Designing a minibinder against a thioredoxin family protein

The target is a thioredoxin family protein from Sulfuricurvum sp.

Target sequence: MFKYFVGLVCGVSLFAANIEVTSYDNVKKAIKNSSKYSVVVLGNDPCPFCKITMESVKKLDQKYNEKAQFFYINLDFNEEARSDYSVFATPNVLFFSADGKLLEQKIGGLNEIGFAKKIDSFGSK

Starting binder: PDEARELLERFPDEEAVYILAKKFEDDAFEFREKYGGNDIKRLFDYLYEKYPDEVYELLKEALQ

Predicted complex (target, then binder):
């Protein structure tokens, strides 16, 4: 029978980091109220590198959710974000500090290793 | 390269980009950073120069 668990990893799943698909308005609120770094993927469809970038976040060890929160914004439904960040090619990845300042806007997305290196650099002095 | 390119043309462009970039993630993202796009022909050339046998076999397997 189905249920959530046929052939499924058992009960408490050990997960990679999560990425929340949400709106630009929600991201602005979340970053303002955050005590974590924020990583925002700006993408659309079809976009193979957007897809791989999202998959890369999902491969990260779940410990990275302790350092950063991850969001995905579909620019086809969030045109203000496309304008605010001058997005001409997807994906873009935005990195925000815990106090809400934009640290970097990376054009072209990242793979798992790239995300891990960037996030590991957060909090380095 | 002619045989692998003929296999490549059997895929929709976005599918071909995904298949190649997924297999060769580090190099595909390096390509994006250097050349600023996802033109499937240029991505193919970039990866094929580095991994000709693997690119050919990947495309061949994906068509099966």
């Amino acid at each position: 029978m189905f249920k959530y668990f046929v052939g499924l990893v058992c009960g408490v799943s050990l997960f990679a980091a999560n990425i929340e698909v949400t709106s630009y308005d929600n991201v602005k609120k979340a970053i303002k109220n955050s005590s974590k770094y924020s990583v925002v993927v700006l993408g659309n469809d079809p976009c193979p590198f957007c897809k791989i970038t999202m998959e890369s976040v999902k491969k990260l060890d779940q410990k990275y959710n302790e350092k950063a929160q991850f969001f995905y914004i579909n620019l086809d439904f969030n045109e203000e974000a496309r304008s605010d960040y001058s997005v001409f090619a997807t994906p873009n990845v935005l990195f925000f500090s815990a106090d809400g300042k934009l640290l970097e806007q990376k054009i072209g997305g990242l793979n798992e290793i790239g995300f891990a290196k960037k996030i590991d650099s957060f909090g380095s002095k | 390269p002619d045989e692998a390119r003929e296999l490549l043309e059997r895929f929709p462009d976005e599918e071909a980009v995904y298949i190649l970039a997924k297999k060769f993630e580090d190099d595909a993202f390096e390509f994006r950073e250097k050349y600023g796009g996802n033109d499937i022909k240029r991505l193919f050339d970039y990866l094929y120069e580095k991994y000709p046998d693997e690119v050919y076999e990947l495309l061949k397997e994906a068509l099966q």

All structures and binding outcomes here are predicted by computation, and none is measured.

On the binder's second helix, Y18 lies against the target's K51, I52 and E55 and hydrogen-bonds to E55. Is the Y18→D variant predicted to bind more strongly or more weakly than the starting design? Far more weakly, so the start remains the template, the best design so far. No reliable bound arrangement emerges. Aspartate probably covers too little surface and brings a negative charge near E55.

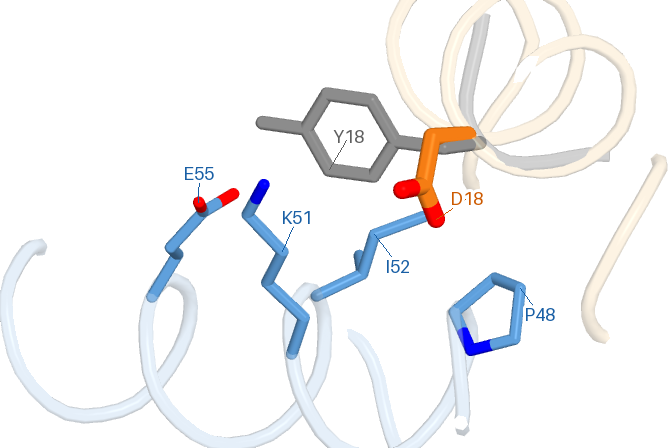
Y18→D laid onto the template's pose near target P48, K51, I52 and E55, with the old side chain gray, the new one orange and target residues blue. Throughout, dashed lines are the polar contacts of just the one model drawn; only those that persist from model to model count as bonds in the text.

E33, on the binder's third helix, forms a salt bridge with target K106. Should E33→R give a better, worse or equivalent binder? A much worse one is predicted, with no dependable placement on the target. Arginine likely turns attraction to the lysine into repulsion.

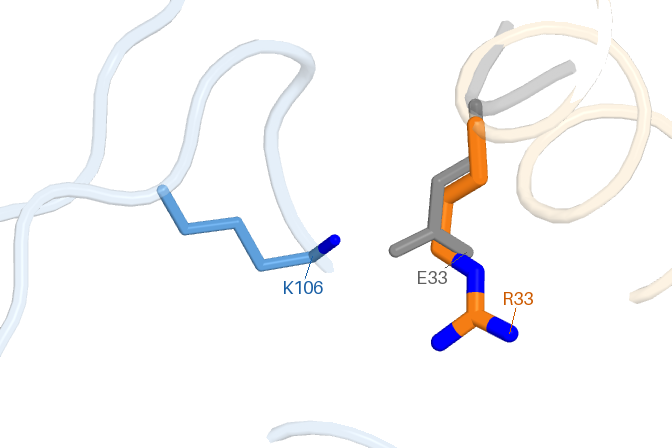
E33→R laid onto the template's pose beside target K106.

E33→D shortens that same partner of target K106 by one carbon. In which direction does predicted affinity shift? Upward, and this variant becomes the template. D33 keeps the salt bridge, so the contacts alone do not explain the gain. Perhaps the shorter acid gives up less freedom on pairing.

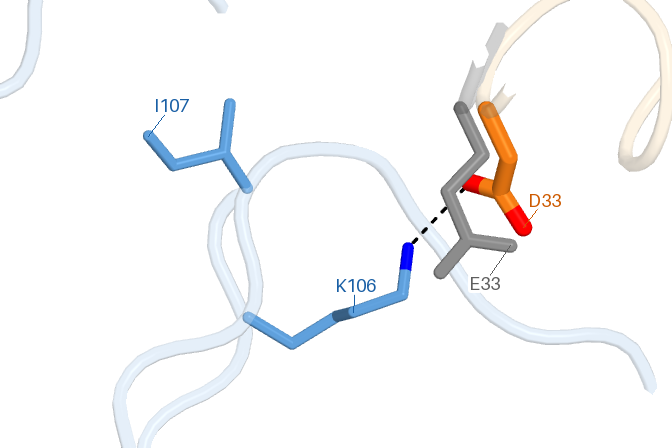
E33→D with target K106 and I107.

Also on the third helix, binder E25 rests against target I52 and forms a salt bridge with K59. Would E25→Y make the binder better? Probably not; it is predicted to be far worse. Tyrosine only grazes target N111, while binder F29 loses contact with target L110 and N111. Both the missing charge pair and the disturbed packing may contribute.

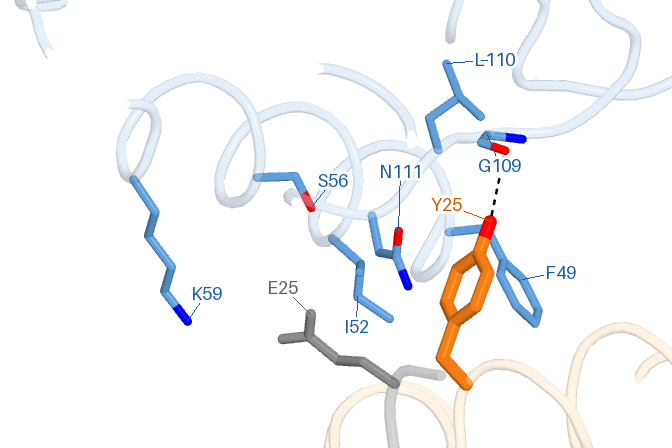
E25→Y with target residues including I52, K59, L110 and N111.

Binder V17, on the second helix, touches target P48 and F49, while binder D26, on the third, hydrogen-bonds to target N111. Would V17→T/D26→N disrupt binding? No, predicted binding improves, and both edits join the template. Each new residue keeps its predecessor's contacts, although binder R32 loses touch with F49. The contacts offer no clear explanation, and neither edit can be credited alone.

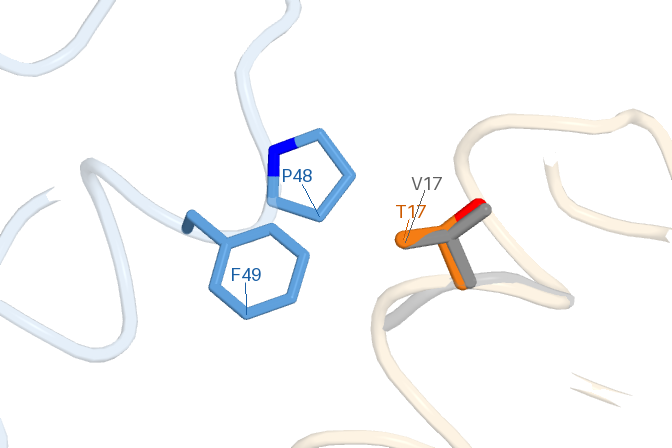
V17→T with target P48 and F49.

Y18→R puts a flexible, positive side chain where the binder's ring meets target K51, I52 and E55. What happens to affinity? Predicted affinity falls steeply, and the binder's position becomes uncertain. Arginine could in principle pair with E55, but it probably cannot replace the ring's packing and may repel K51.

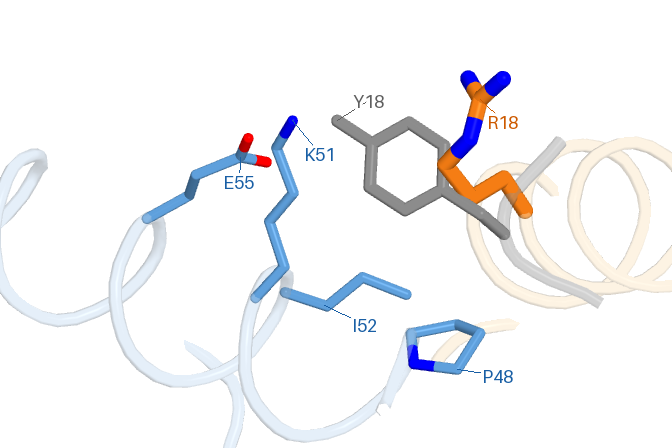
Y18→R with target P48, K51, I52 and E55.

Binder E14, on the second helix, touches target P46 and P48. Binder F29, on the third, nestles among target F49, I52, G109, L110 and N111. Which better describes E14→Y/F29→E, stronger than the template or weaker? Much weaker in the prediction, which yields no convincing complex. Placing a charge in F29's largely nonpolar surroundings is a plausible cause, but this variant cannot separate the edits.

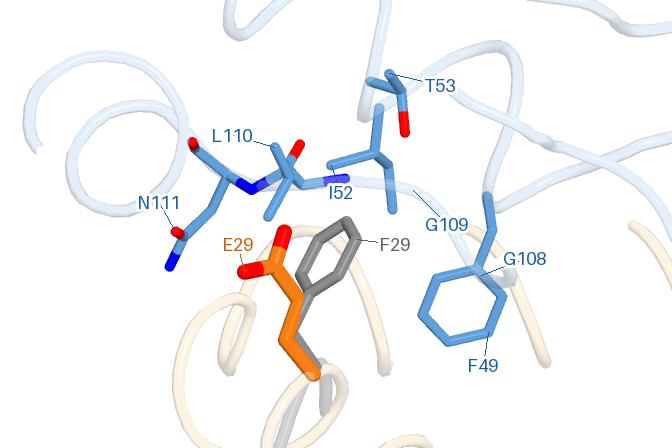
F29→E from the paired edits, laid onto the template's pose near target F49, I52 and G108 through N111.

F29→E alone replaces the ring beside target F49 and I52 while leaving binder E14 intact. Is this binder better, worse or equivalent? Far worse by prediction, again without a settled placement. This edit is therefore enough for a large loss, probably because glutamate is costly to bury and lacks the ring's broad surface. The effect of E14→Y remains unknown.

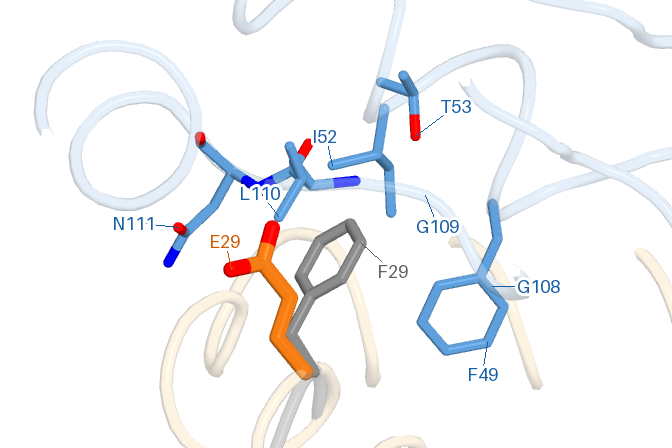
F29→E alone, laid onto the template's pose near target F49, I52 and G108 through N111.

The binder's small A21, on the second helix, sits against target F49. Which way does A21→L move expected affinity? Sharply downward. Yet leucine touches target P48, F49 and I52, binder E25 reaches target N111, and binder R32 regains F49. These added contacts do not explain the loss. One possibility is that leucine crowds a spot that fits alanine closely.

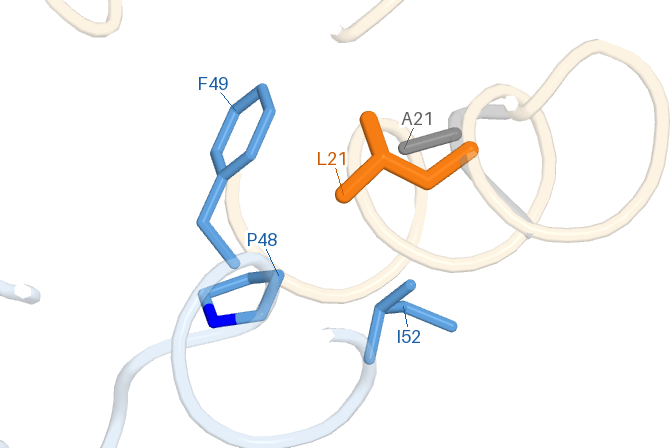
A21→L with target P48, F49 and I52.

Binder A28 meets target F49 from the third helix. Would A28→M improve the binder? Probably not; predicted binding is much worse, and no trustworthy bound structure appears. As at position 21, a larger side chain may leave too little room for the target's ring.

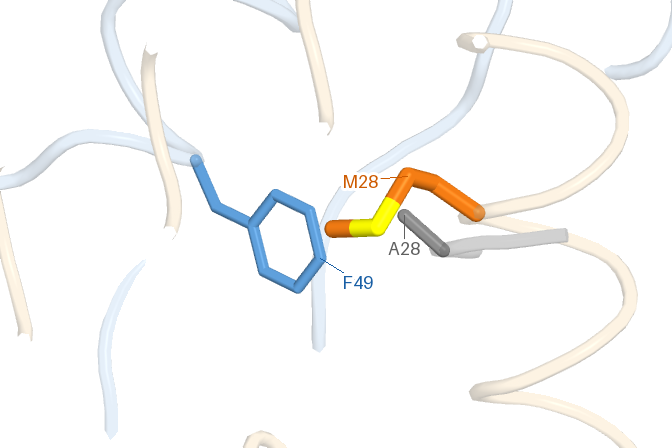
A28→M with target F49.

On the second helix, binder K22 forms a salt bridge with target E55 but lies near the similarly charged K59. On the third, binder R32 touches target G108 and hydrogen-bonds to the backbone of T90. Would K22→F/R32→I disrupt binding? Yes, predicted binding suffers severely, leaving no well-defined complex. Neither new side chain can make those polar interactions, which may explain the result, though the loss cannot be assigned to either edit.

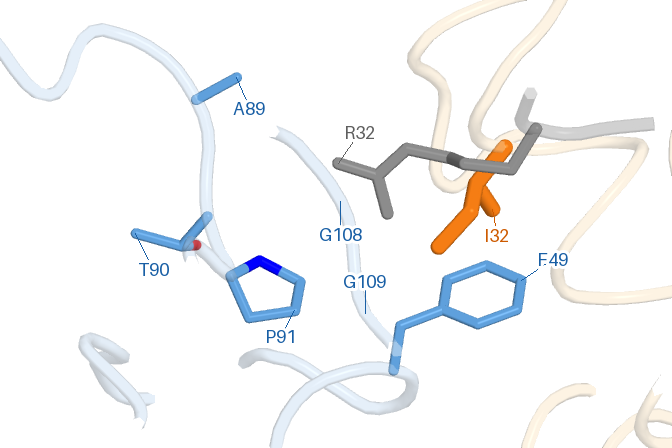
R32→I with target residues including F49, T90 and G108.

F29→S puts a small polar residue in place of the binder ring that spans target F49, I52 and G109 through N111. What happens to computed affinity? It drops greatly, and the binder finds no reliable seat. Since neutral serine fares badly as well as glutamate, losing the ring's nonpolar bulk is the likely shared cause.

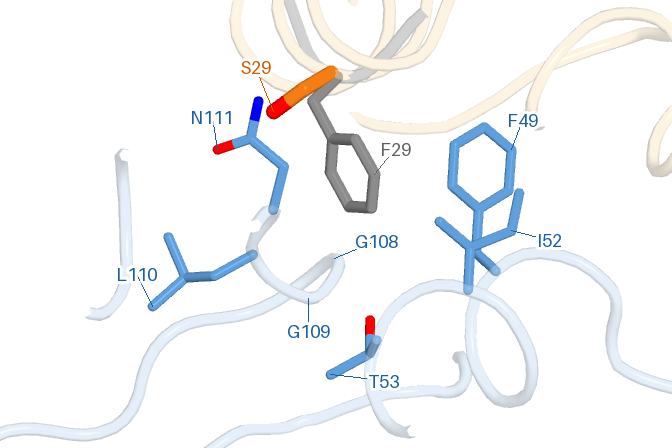
F29→S laid onto the template's pose near target F49, I52 and G108 through N111.

R32→W places a large aromatic group where the binder's arginine meets target G108 and the T90 backbone. Is this variant expected to be stronger or weaker than the template? Stronger, and W32 is carried forward. Tryptophan keeps the backbone hydrogen bond and lies against target F49, A89, T90, I107 and G108. It probably suits this site by combining a broad, rigid packing surface with a hydrogen-bond donor.

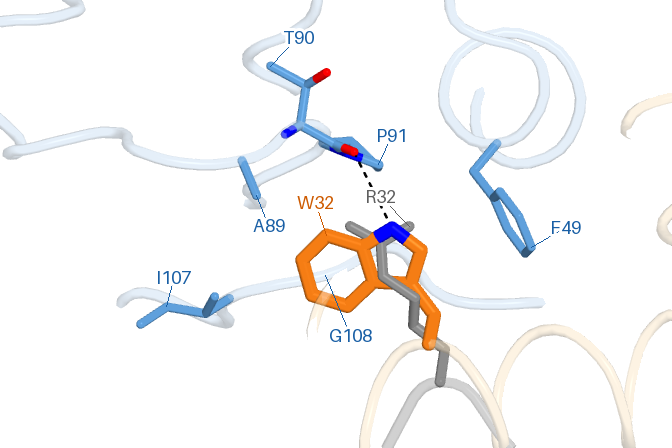
R32→W with target F49, A89, T90, P91, I107 and G108.

N38, in a binder loop, leans on target F49. Does N38→G give a better, worse or equivalent binder? About equivalent in the prediction, so the template keeps N38. Glycine hardly reaches F49, which suggests that the asparagine's contact contributes little.

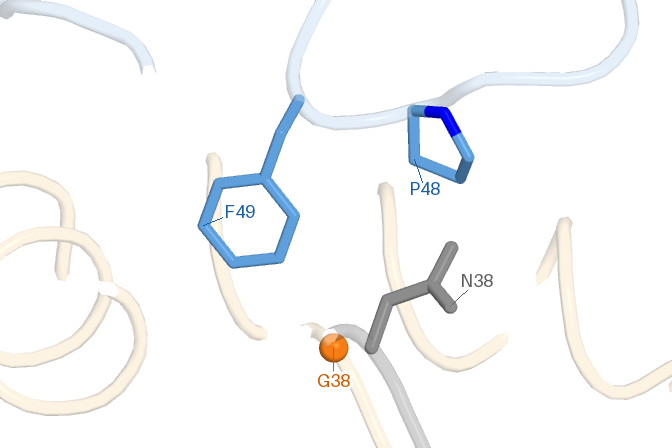
N38→G with target P48 and F49.

Next in that loop, binder D39 has no consistent contact with the target. In which direction does D39→N shift affinity? Neither; predicted affinity is about unchanged, and D39 stays. Asparagine makes no lasting contact either, so this charge probably matters little to the interface.

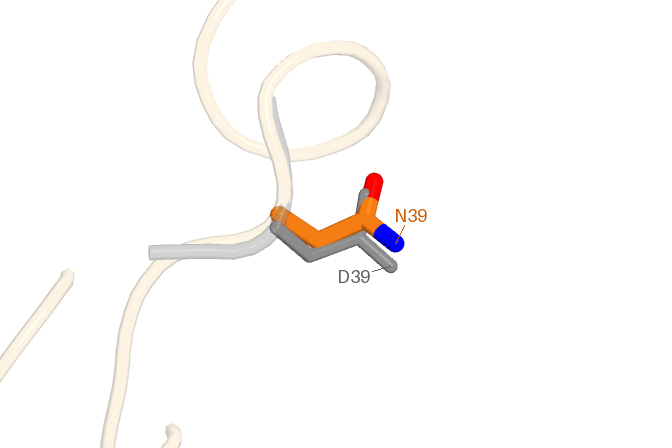
D39→N, with no target residue near enough to draw.

Y18→E swaps the binder's tyrosine, which rests on target K51, I52 and E55, for an acid longer than aspartate. Would it make the binder better? Probably not; the prediction is far worse. Glutamate forms a salt bridge with K51 but sits near the negative E55, while binder K22 is no longer close to target K59. With aspartate, arginine and glutamate all faring poorly, tyrosine's packing and hydrogen bond seem more valuable than either charge.

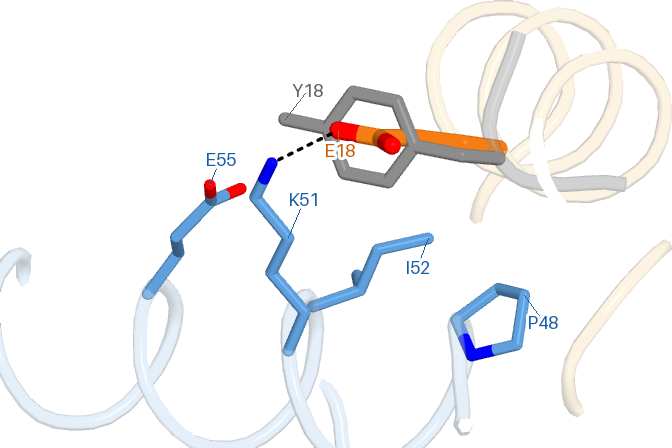
Y18→E with target P48, K51, I52 and E55.

On the third helix, binder N26 hydrogen-bonds to target N111, and binder W32 covers the target patch around T90 and G108. Would N26→L/W32→R disrupt binding? Yes, a large loss is predicted. Leucine only brushes N111, without the hydrogen bond. Arginine retains F49, G108 and the T90 backbone bond but gives up packing against A89, T90 and I107. The earlier gain from R32→W suggests that reversing it contributes, while leucine's share is unknown.

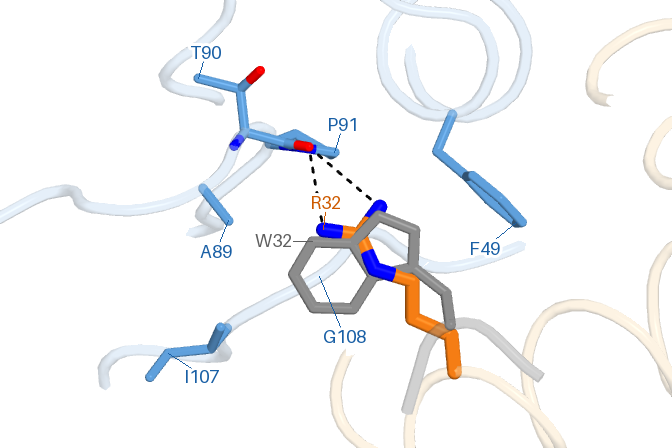
W32→R with target F49, A89, T90, P91, I107 and G108.

Binder L43 reaches target F49 from the fourth helix. What happens to affinity with L43→F? Predicted affinity falls a long way. The new ring still touches F49, but binder F29 no longer does, suggesting that the added bulk displaces a more valuable contact.

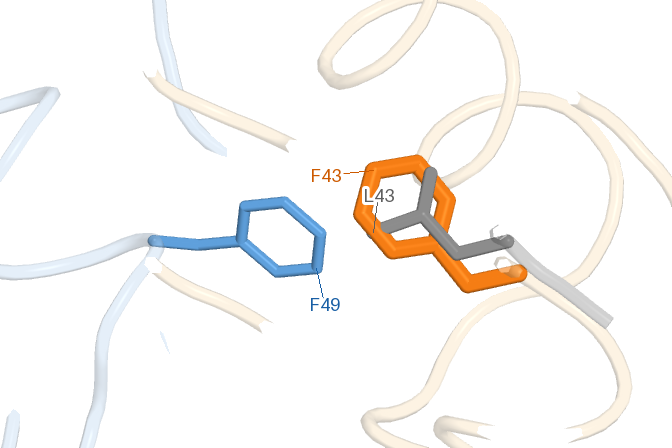
L43→F with target F49.

The best design overall carries V17→T/D26→N/R32→W/E33→D. It is predicted to bind far better than the start, and its interface is modelled with confidence.

Final binder: PDEARELLERFPDEEATYILAKKFENDAFEFWDKYGGNDIKRLFDYLYEKYPDEVYELLKEALQ

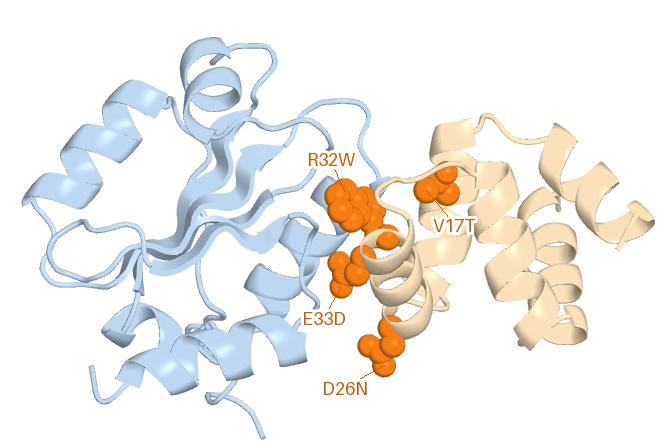
The final complex, with the target pale blue, the binder pale orange and the side chains that differ from the start shown as orange spheres.

The predictions favor a binder that fits closely around the target's F49 and I52. On the binder, this calls for aromatic side chains at three positions: Y18 against target K51, I52 and E55; F29 between F49, I52 and the target's G109 to N111 loop; and W32 across target A89, T90, I107 and G108, with a hydrogen bond to the T90 backbone. Around F49, they favor keeping the binder's A21 and A28 small and its L43 a leucine.

Among the polar contacts, the favored design pairs binder D33, a short acid, with target K106, binder E25 with target K59, and binder K22 with target E55, although K22 is never tested alone. Binder T17 and N26 are supported only as a pair, and loop positions 38 and 39 tolerate the edits tried. The predictions argue against trading the rings at 18 and 29 for charged or small polar residues, facing target K106 with a positive charge, and adding bulk at 21, 28 or 43, even when that bulk creates new contacts.